The target is a plasmid stabilization system protein from Cyanobacteriota.

Target sequence: MSQYIISQPASRDLQDILNYFAVENVNASERFLQSFNKKCQQLVSFPNMGRQYDNLRLGLRGLPLDGYIILYQVGKDRIEIVRVVSGKRNLETLFANPEEE

Starting nanobody sequence: QVQLVESGGGLVQAGGSLRLSCAASGFTFKVLIFAWFRRAPGKEREFVAAINTDDDRTFYTDSVKGRFTISRDHAKNTVSLQMNSLRPEDTAVYYCAATFLGYDPTTEENYLYWGQGTRVTVSA

Folding the sequences together gives this model.
């Protein structure tokens, strides 16, 4: 495992989080980014370190980050960051089968 | 609000030079990597060059090595792409991109912020 990628939904999640911090606390945004990058590097080295969330989606894992959860899947050649969401959120609503998509 | 604004595109004859510039504003956090991507007519967007803001290490796609130079102004958060010895196949819309992610600078999906693009046309 030598790399990770950010899905479109996760990219939007990250932008929203950073926009929130930019209004509230610039130092918090810097700390969040440093922690996120560190966690992603750890995931490349230890793909299975996150908690399993197979009950939400087979193969889904989650790793805590400062009140958020990094949701990811382990692929053949890379880790895909699927979502980055508040740890207080009901995760089941994120992966409910879309009825009109 | 975060903005990347490209400038410097235009029409140039083959063998000529252009210098693209990207002004970054509204960032309240450190950008780790700035990059240029390009999209030629009828093709998918492709990596051109990147610079790491920590150590100014640069990366180039093979087709531009030795002809293009990416650089940045440390004080002004601006990024430039000096394009020399231009060829017709360099014709494209050139996009400035930025990320705070510290992985593979050639992976388009890891760039979170994008400019609107500036058109470069290289005539034979």
């Amino acid at each position: 495992m030598s790399q990770y990628i950010i899905s479109q939904p996760a990219s939007r999640d990250l932008q929203d989080i950073l926009n929130y911090f930019a209004v509230e606390n610039v130092n918090a945004s810097e700390r969040f980014l440093q922690s996120f990058n560190k966690k992603c590097q750890q995931l490349v080295s230890f793909p299975n370190m996150g908690r399993q969330y197979d009950n939400l989606r087979l193969g889904l894992r989650g790793l805590p980050l400062d009140g958020y959860i990094i949701l990811y899947q382990v692929g053949k050649d890379r880790i895909e960051i699927v979502r980055v969401v508040s740890g207080k959120r009901n995760l089941e609503t994120l992966f409910a089968n879309p009825e009109e998509e | 609000q975060v903005q990347l604004v490209e400038s410097g595109g235009g029409l140039v004859q083959a063998g000529g030079s252009l210098r693209l510039s990207c002004a970054a504003s509204g960032f309240t956090f450190k950008v780790l990597i700035f990059a240029w991507f390009r999209r030629a007519p009828g093709k998918e967007r492709e990596f051109v060059a990147a610079i790491n803001t920590d150590d100014d290490r640069t990366f180039y796609t093979d087709s531009v090595k030795g002809r293009f130079t990416i650089s940045r102004d440390h004080a002004k958060n601006t990024v430039s792409l000096q394009m020399n010895s231009l060829r017709p196949e360099d014709t494209a819309v050139y996009y400035c991109a930025a990320t705070f992610l510290g992985y593979d600078p050639t992976t388009e999906e890891n760039y979170l912020y994008w400019g609107q693009g500036t058109r470069v046309t290289v005539s034979a």

All structures and binding outcomes here were computed rather than measured, and await experimental testing.

## Step 1: Positions 30, 102 and 109

Changing the binder's Lys30 to Ser, Gly102 to Asn and Glu109 to Ser was predicted to be harmful. In the starting design, Lys30 in CDR1 made a backbone hydrogen bond to target Glu30. In CDR3, Gly102 made one to target Asn37, and Glu109 grazed target Ile6. The variant could not be placed reliably, leaving the cause unclear, and the starting design remained the baseline.

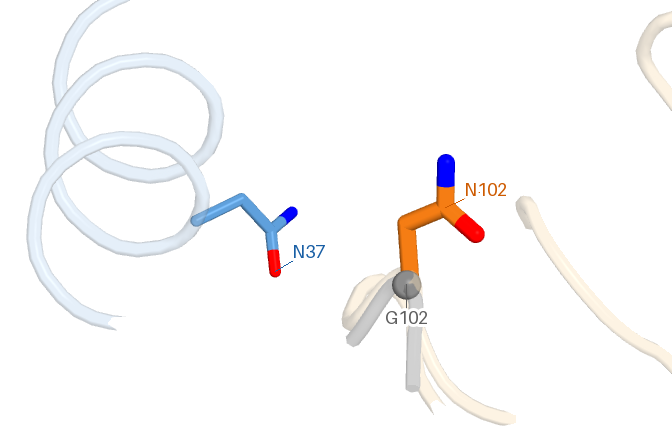
Gly102 to Asn near target Asn37, with the variant overlaid on the earlier pose, the old residue in gray, the new in orange and the target in blue. Throughout, dashed lines are the polar contacts of just the one model drawn; the description keeps to bonds found in a majority of the models.

## Step 2: Positions 30 and 110

Lys30 to Ser with Asn110 to Gln was inferior by the score and was dropped. Asn110 had rested against target Ile5 and Ile6 and hydrogen-bonded to the Ile6 backbone. Glutamine carries the same amide on a longer arm, but without a dependable pose it was unclear whether that bond survived.

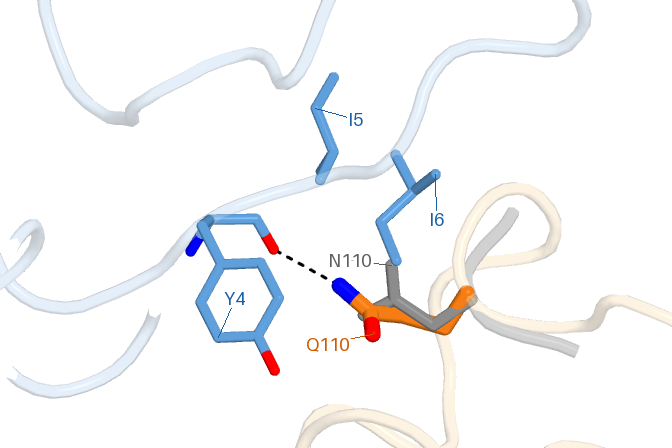
Asn110 to Gln beside target Tyr4, Ile5 and Ile6.

## Step 3: Positions 102, 109 and 110

Together, Gly102 to Asn, Glu109 to Ser and Asn110 to Gln were computed to be unfavorable. They altered residues bonded to both a target helix, at Asn37, and a target strand, at Ile6. The resulting arrangement was uncertain, and the baseline stood.

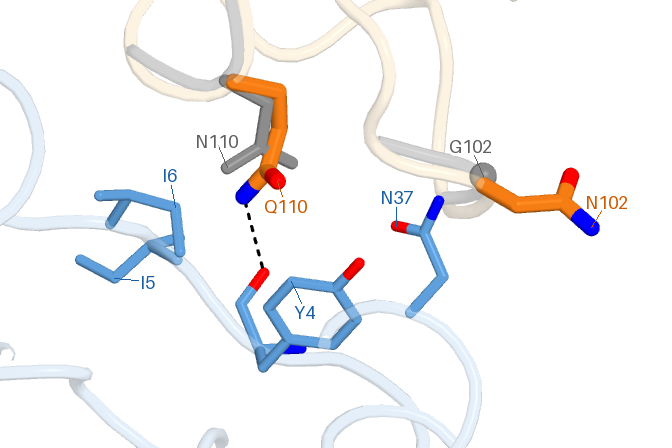
Asn110 to Gln and Gly102 to Asn, with target Tyr4, Ile5, Ile6 and Asn37.

## Step 4: Positions 100, 102, 103 and 110

Phe100 to Val, Gly102 to Asn, Tyr103 to Thr and Asn110 to Gln gave a design expected to be a stronger binder, which became the baseline. Val100 lost the ring's contact with target Leu18 but kept target Leu33 and the backbone bond to Asn37. Asn102 lay against target Asn37 and made backbone hydrogen bonds to it and Gln41. Gln110 bonded to the target backbone at both Tyr4 and Ile6, while Thr103 only brushed the target's N-terminus.

Asn102 and Gln110 had both appeared in rejected designs. The smaller residues at 100 and 103 may have let the loop accommodate them, although no change was isolated.

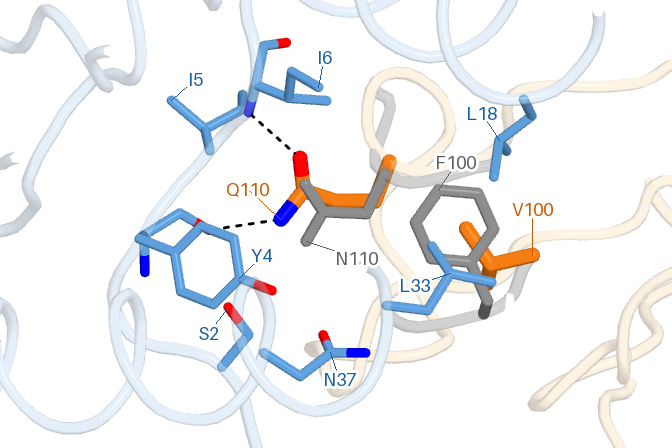
Asn110 to Gln and Phe100 to Val, with target residues including Tyr4, Ile6, Leu18 and Leu33.

## Step 5: Positions 31, 52 and 104

Val31 to Ile, Asn52 to Arg and Asp104 to Glu were predicted to be beneficial as a set and were carried forward. Positions 31 and 52 had no lasting target contact before or after, and position 104 merely traded faint contacts with target Met1 and Ser2 for one with Gln3. These contacts did not explain the gain.

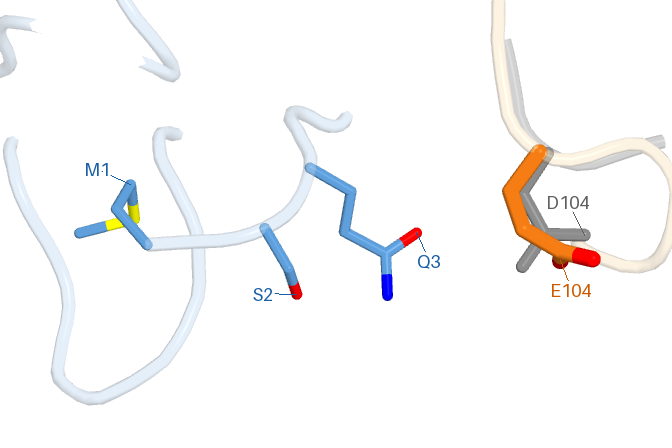
Asp104 to Glu near target Met1, Ser2 and Gln3.

## Step 6: Positions 34 and 109

Phe34 to Met with Glu109 to Ser was computed to be strongly unfavorable and was rejected. Ser109 gained hydrogen bonds to target Ile6 and Ser11. However, Lys30 lost its bond to target Glu30, Gln110 its bond to target Tyr4, and Leu112 its packing against target Leu14. Neither residue at binder position 34 contacted the target steadily, so any effect there was probably indirect, perhaps through support of the loops.

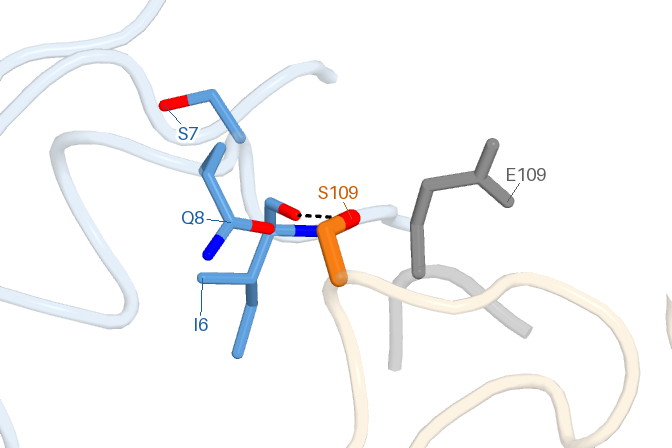
Glu109 to Ser beside target Ile6, Ser7 and Gln8.

## Step 7: Positions 29, 33 and 105

The design with Phe29 to Ser, Ile33 to Ala and Pro105 to Val was superior by the score and became the baseline. Phe29 had packed against target Leu18 and Leu33, whereas Ser29 hydrogen-bonded to target Glu30 and Gln34, polar partners suited to a small polar residue. Binder positions 33 and 105 stayed out of regular contact.

The pose also shifted. Leu101 moved from target Ile6 onto Leu33 and Asn37, and Asn102 settled against target Gln41, while Lys30 and Val100 lost their backbone bonds. The gain may have reflected this whole rearrangement.

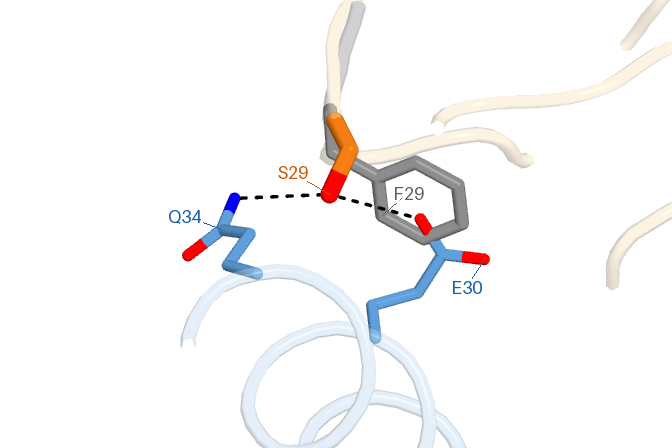
Phe29 to Ser with target Glu30 and Gln34, the old binder overlaid on the new pose.

## Step 8: Positions 102, 110 and 113

Asn102 to Tyr, Gln110 to Val and Tyr113 to Val were predicted to be highly deleterious and were not kept. Valine could not reproduce the Gln110 side-chain bond to the target's Ile6 backbone, and it offered less surface than Tyr113 for covering target Leu33. Tyr102 might also have crowded target Asn37 and Gln41, but no reliable pose was available to check.

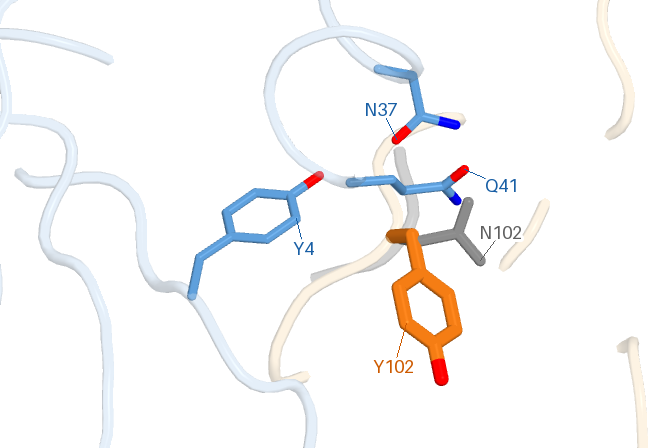
Asn102 to Tyr with target Tyr4, Asn37 and Gln41.

## Step 9: Positions 29, 32 and 56

A weaker binder was expected from Ser29 to Phe, Leu32 to Asn and Asp56 to Gly, so the baseline held. Phe29 still touched target Glu30 and Gln34 but lacked the serine's hydrogen bonds, a plausible cost. Asn32 and Gly56 made no consistent contact. Elsewhere, Leu101 lost target Leu33, while Glu104 gained a backbone bond to target Gln3.

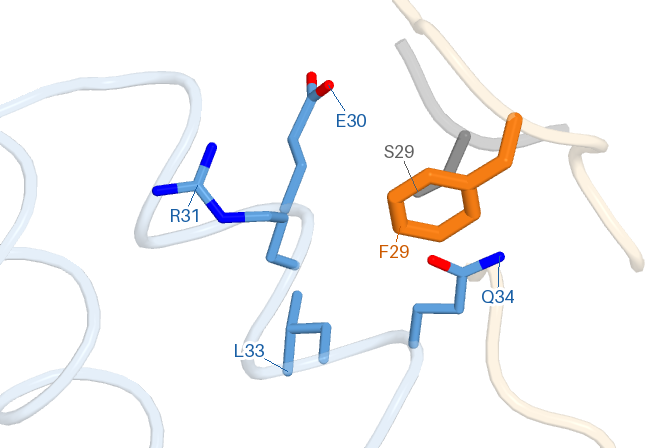
Ser29 to Phe with target Glu30, Arg31, Leu33 and Gln34.

## Step 10: Positions 32, 101 and 109

The combination of Leu32 to Lys, Leu101 to Arg and Glu109 to Asp was far inferior by the score and was discarded. Leu101 had nestled against target Leu33, Phe36 and Asn37. Burying a charge on that largely hydrophobic patch would probably be costly, though the variant's binding mode was unresolved.

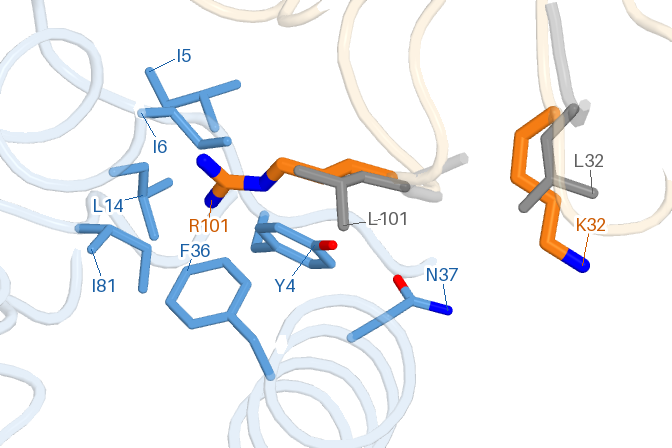
Leu101 to Arg and Leu32 to Lys, overlaid on the earlier pose, with target residues including Ile6, Leu14, Phe36 and Asn37.

## Step 11: Positions 32 and 101

Leu32 to Ser and Leu101 to Ile were predicted to be very harmful together and were dropped. Ile101 kept the leucine's partners and added target Ile6. Ser32 gave up a marginal contact with target Asn37, and Asn102 stopped packing against target Gln41. Such modest differences did not account for so large a loss.

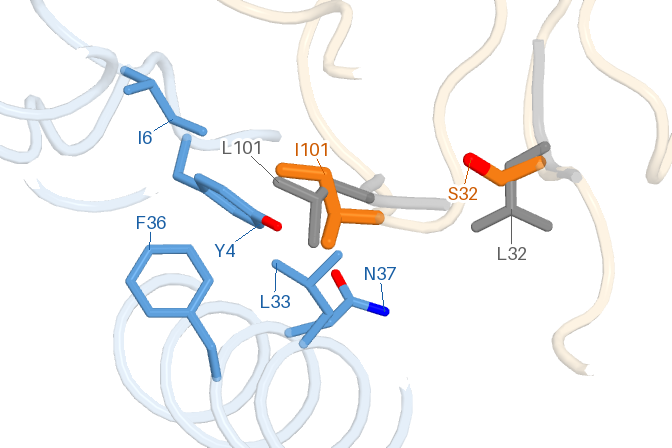
Leu101 to Ile and Leu32 to Ser, with target Tyr4, Ile6, Leu33, Phe36 and Asn37.

## Step 12: Positions 27, 102 and 113

With Phe27 to Tyr, Asn102 to Leu and Tyr113 to Leu, the design was expected to be a much weaker binder and was set aside. No trustworthy pose emerged. Leucine at 102 may have suited the target's polar Asn37 and Gln41 poorly, and removing the Tyr113 ring from target Leu33 could also have contributed.

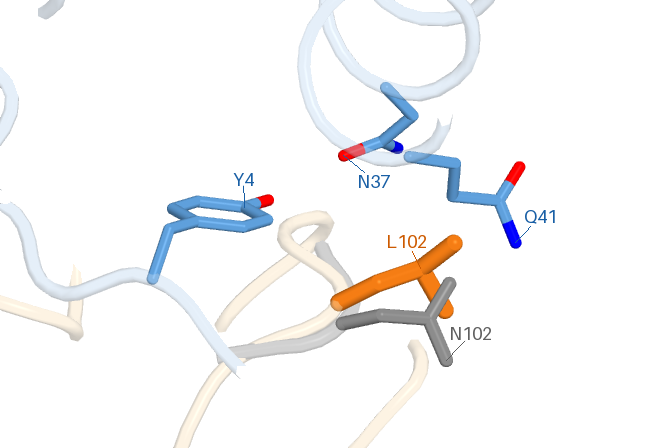
Asn102 to Leu with target Tyr4, Asn37 and Gln41.

## Step 13: Positions 28, 32, 100 and 103

Thr28 to His, Leu32 to Asn, Val100 to Tyr and Thr103 to Ile were computed to be markedly unfavorable, leaving the baseline unchanged. Thr28 had sat against target Glu30, Val100 against target Leu33, and Thr103 against target Tyr4 and Ile6. Enlarging all three may have overfilled the interface, but the variant's placement was uncertain.

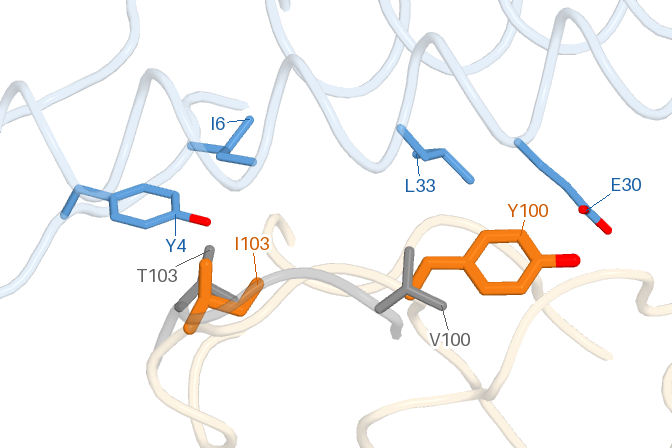
Thr103 to Ile and Val100 to Tyr, with target Tyr4, Ile6, Glu30 and Leu33.

## Step 14: Positions 29 and 30

Pairing Ser29 to Phe with Lys30 to Ser was predicted to be strongly deleterious, and neither was retained. Ser30 gained hydrogen bonds to target Glu30, but Phe29 exchanged the bonds to target Glu30 and Gln34 for packing against Leu33. Leu101 lost target Leu33 and Asn37. As in step 9, restoring the ring coincided with Leu101 leaving target Leu33, suggesting that it disturbed the seating of CDR3.

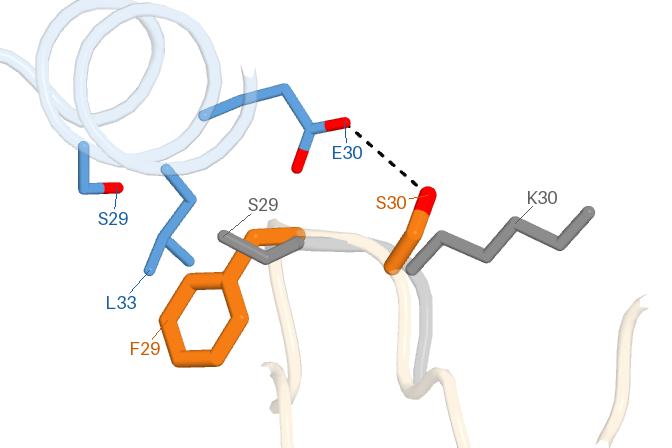
Ser29 to Phe and Lys30 to Ser, the old binder overlaid on the new pose, with the target's Ser29, Glu30 and Leu33.

## Step 15: Positions 104 and 109

Glu104 to Tyr with Glu109 to Gln was inferior by the score and was not adopted. Glu104 had packed against target Ile5, and Tyr104 also reached target Gln3, Tyr4 and Arg78. Gln109 preserved the contacts with target Ser7, Gln8 and Ser11. Removing two negative charges may have mattered, but the contacts gave no clear reason for the loss.

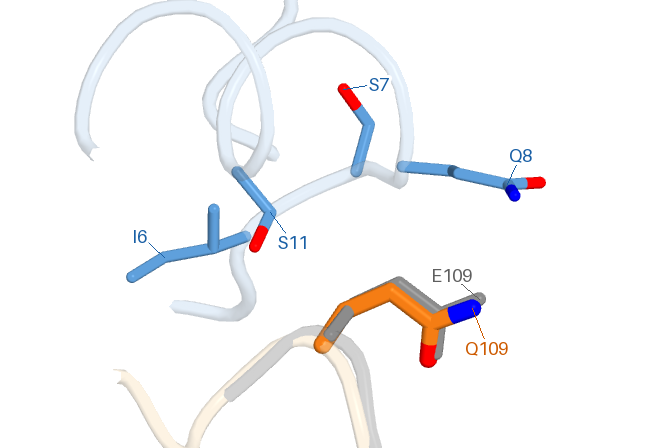
Glu109 to Gln beside target Ile6, Ser7, Gln8 and Ser11.

## Step 16: Positions 28, 104, 109 and 113

A much weaker binder was expected from Thr28 to Asn, Glu104 to Asn, Glu109 to Ala and Tyr113 to Lys, so the baseline stayed. Asn104 loosened from target Ile5, and Ala109 kept only the backbone bond to target Ser11. Binder positions 101, 112 and 113 all lost target Leu33, and uncovering that hydrophobic residue was a likely contributor.

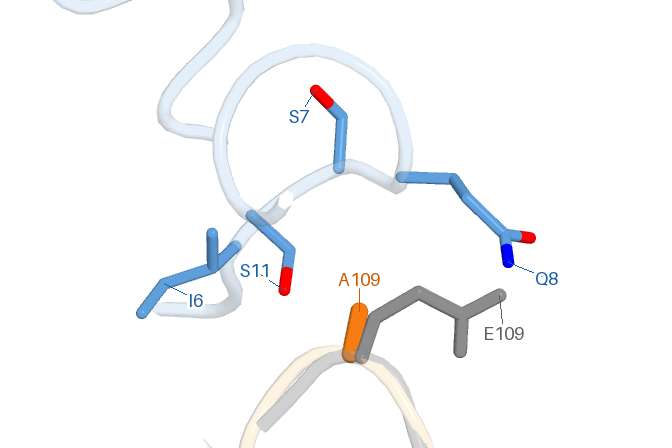
Glu109 to Ala beside target Ile6, Ser7, Gln8 and Ser11.

## Step 17: Positions 27, 100 and 103

Phe27 to Pro, Val100 to Thr and Thr103 to Arg were predicted to be severely harmful and were rejected. Proline might have distorted CDR1, Thr100 would have brought a hydroxyl toward target Leu33, and Arg103 a bulky charge toward target Tyr4 and Ile6. Without a credible pose, these remained conjectures.

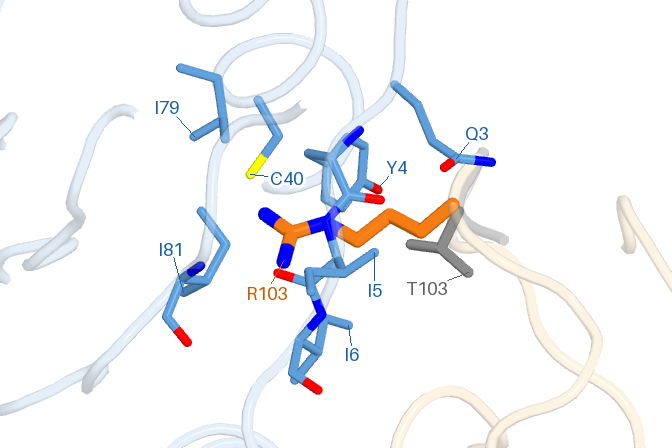
Thr103 to Arg, overlaid on the earlier pose, with target residues including Tyr4, Ile6, Cys40 and Ile81.

## Step 18: Positions 57 and 109

Arg57 to Ser with Glu109 to Ser was computed to be favorable, and both were kept. Ser109 gave up the glutamate's packing but retained the backbone bond to target Ser11 and added a hydrogen bond to the target's Ile6 backbone. Position 57 had no stable contact in either form. Ser109 had made the same bonds in step 6, so its value probably depended on the pose or the accompanying change.

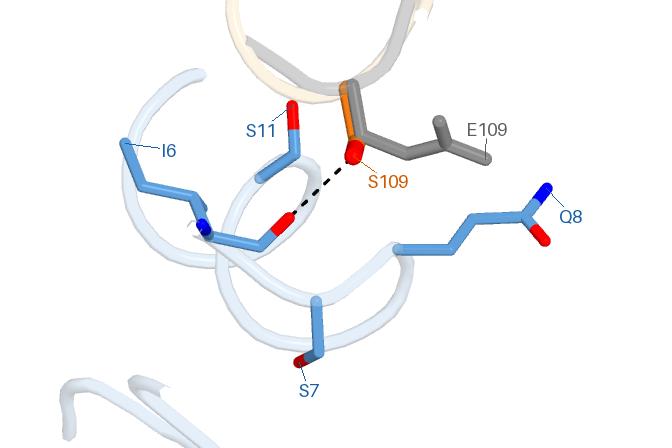
Glu109 to Ser beside target Ile6, Ser7, Gln8 and Ser11.

## What the predictions favored

The best design combined steps 4, 5, 7 and 18 and was far superior to the start by the score, with a confidently modelled interface.

Final sequence: QVQLVESGGGLVQAGGSLRLSCAASGFTSKILAFAWFRRAPGKEREFVAAIRTDDDSTFYTDSVKGRFTISRDHAKNTVSLQMNSLRPEDTAVYYCAATVLNTEVTTESQYLYWGQGTRVTVSA

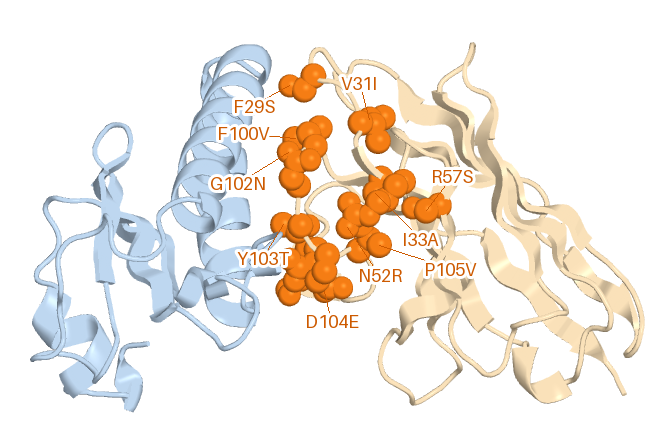
The final complex, with the target in pale blue, the binder in pale orange and side chains that differ from the start as orange spheres.

The predictions favored a hydrophobic center on target Leu33, covered by the binder's Val100, Leu101, Leu112 and Tyr113. Leu101 also reached target Phe36, and Leu112 reached target Leu14 and Leu18.

Around that center, they favored neutral hydrogen-bonding side chains: Thr28 and Ser29 for target Glu30 and Gln34, Asn102 for target Asn37 and Gln41, and Ser109 and Gln110 for the target backbone at Ile6. Compact Thr103 and longer Glu104 packed along the same target strand.

Because changes always came in groups, preferences at single positions remained inferences. The predictions argued against charged or bulkier residues at 101 and 103, large hydrophobic ones at 102, restoring aromatic rings at 29 or 100, and removing the ring at 113. Every design that replaced Leu32 or Leu101 also lost ground, even with isoleucine at 101, which favored leaving both leucines in place.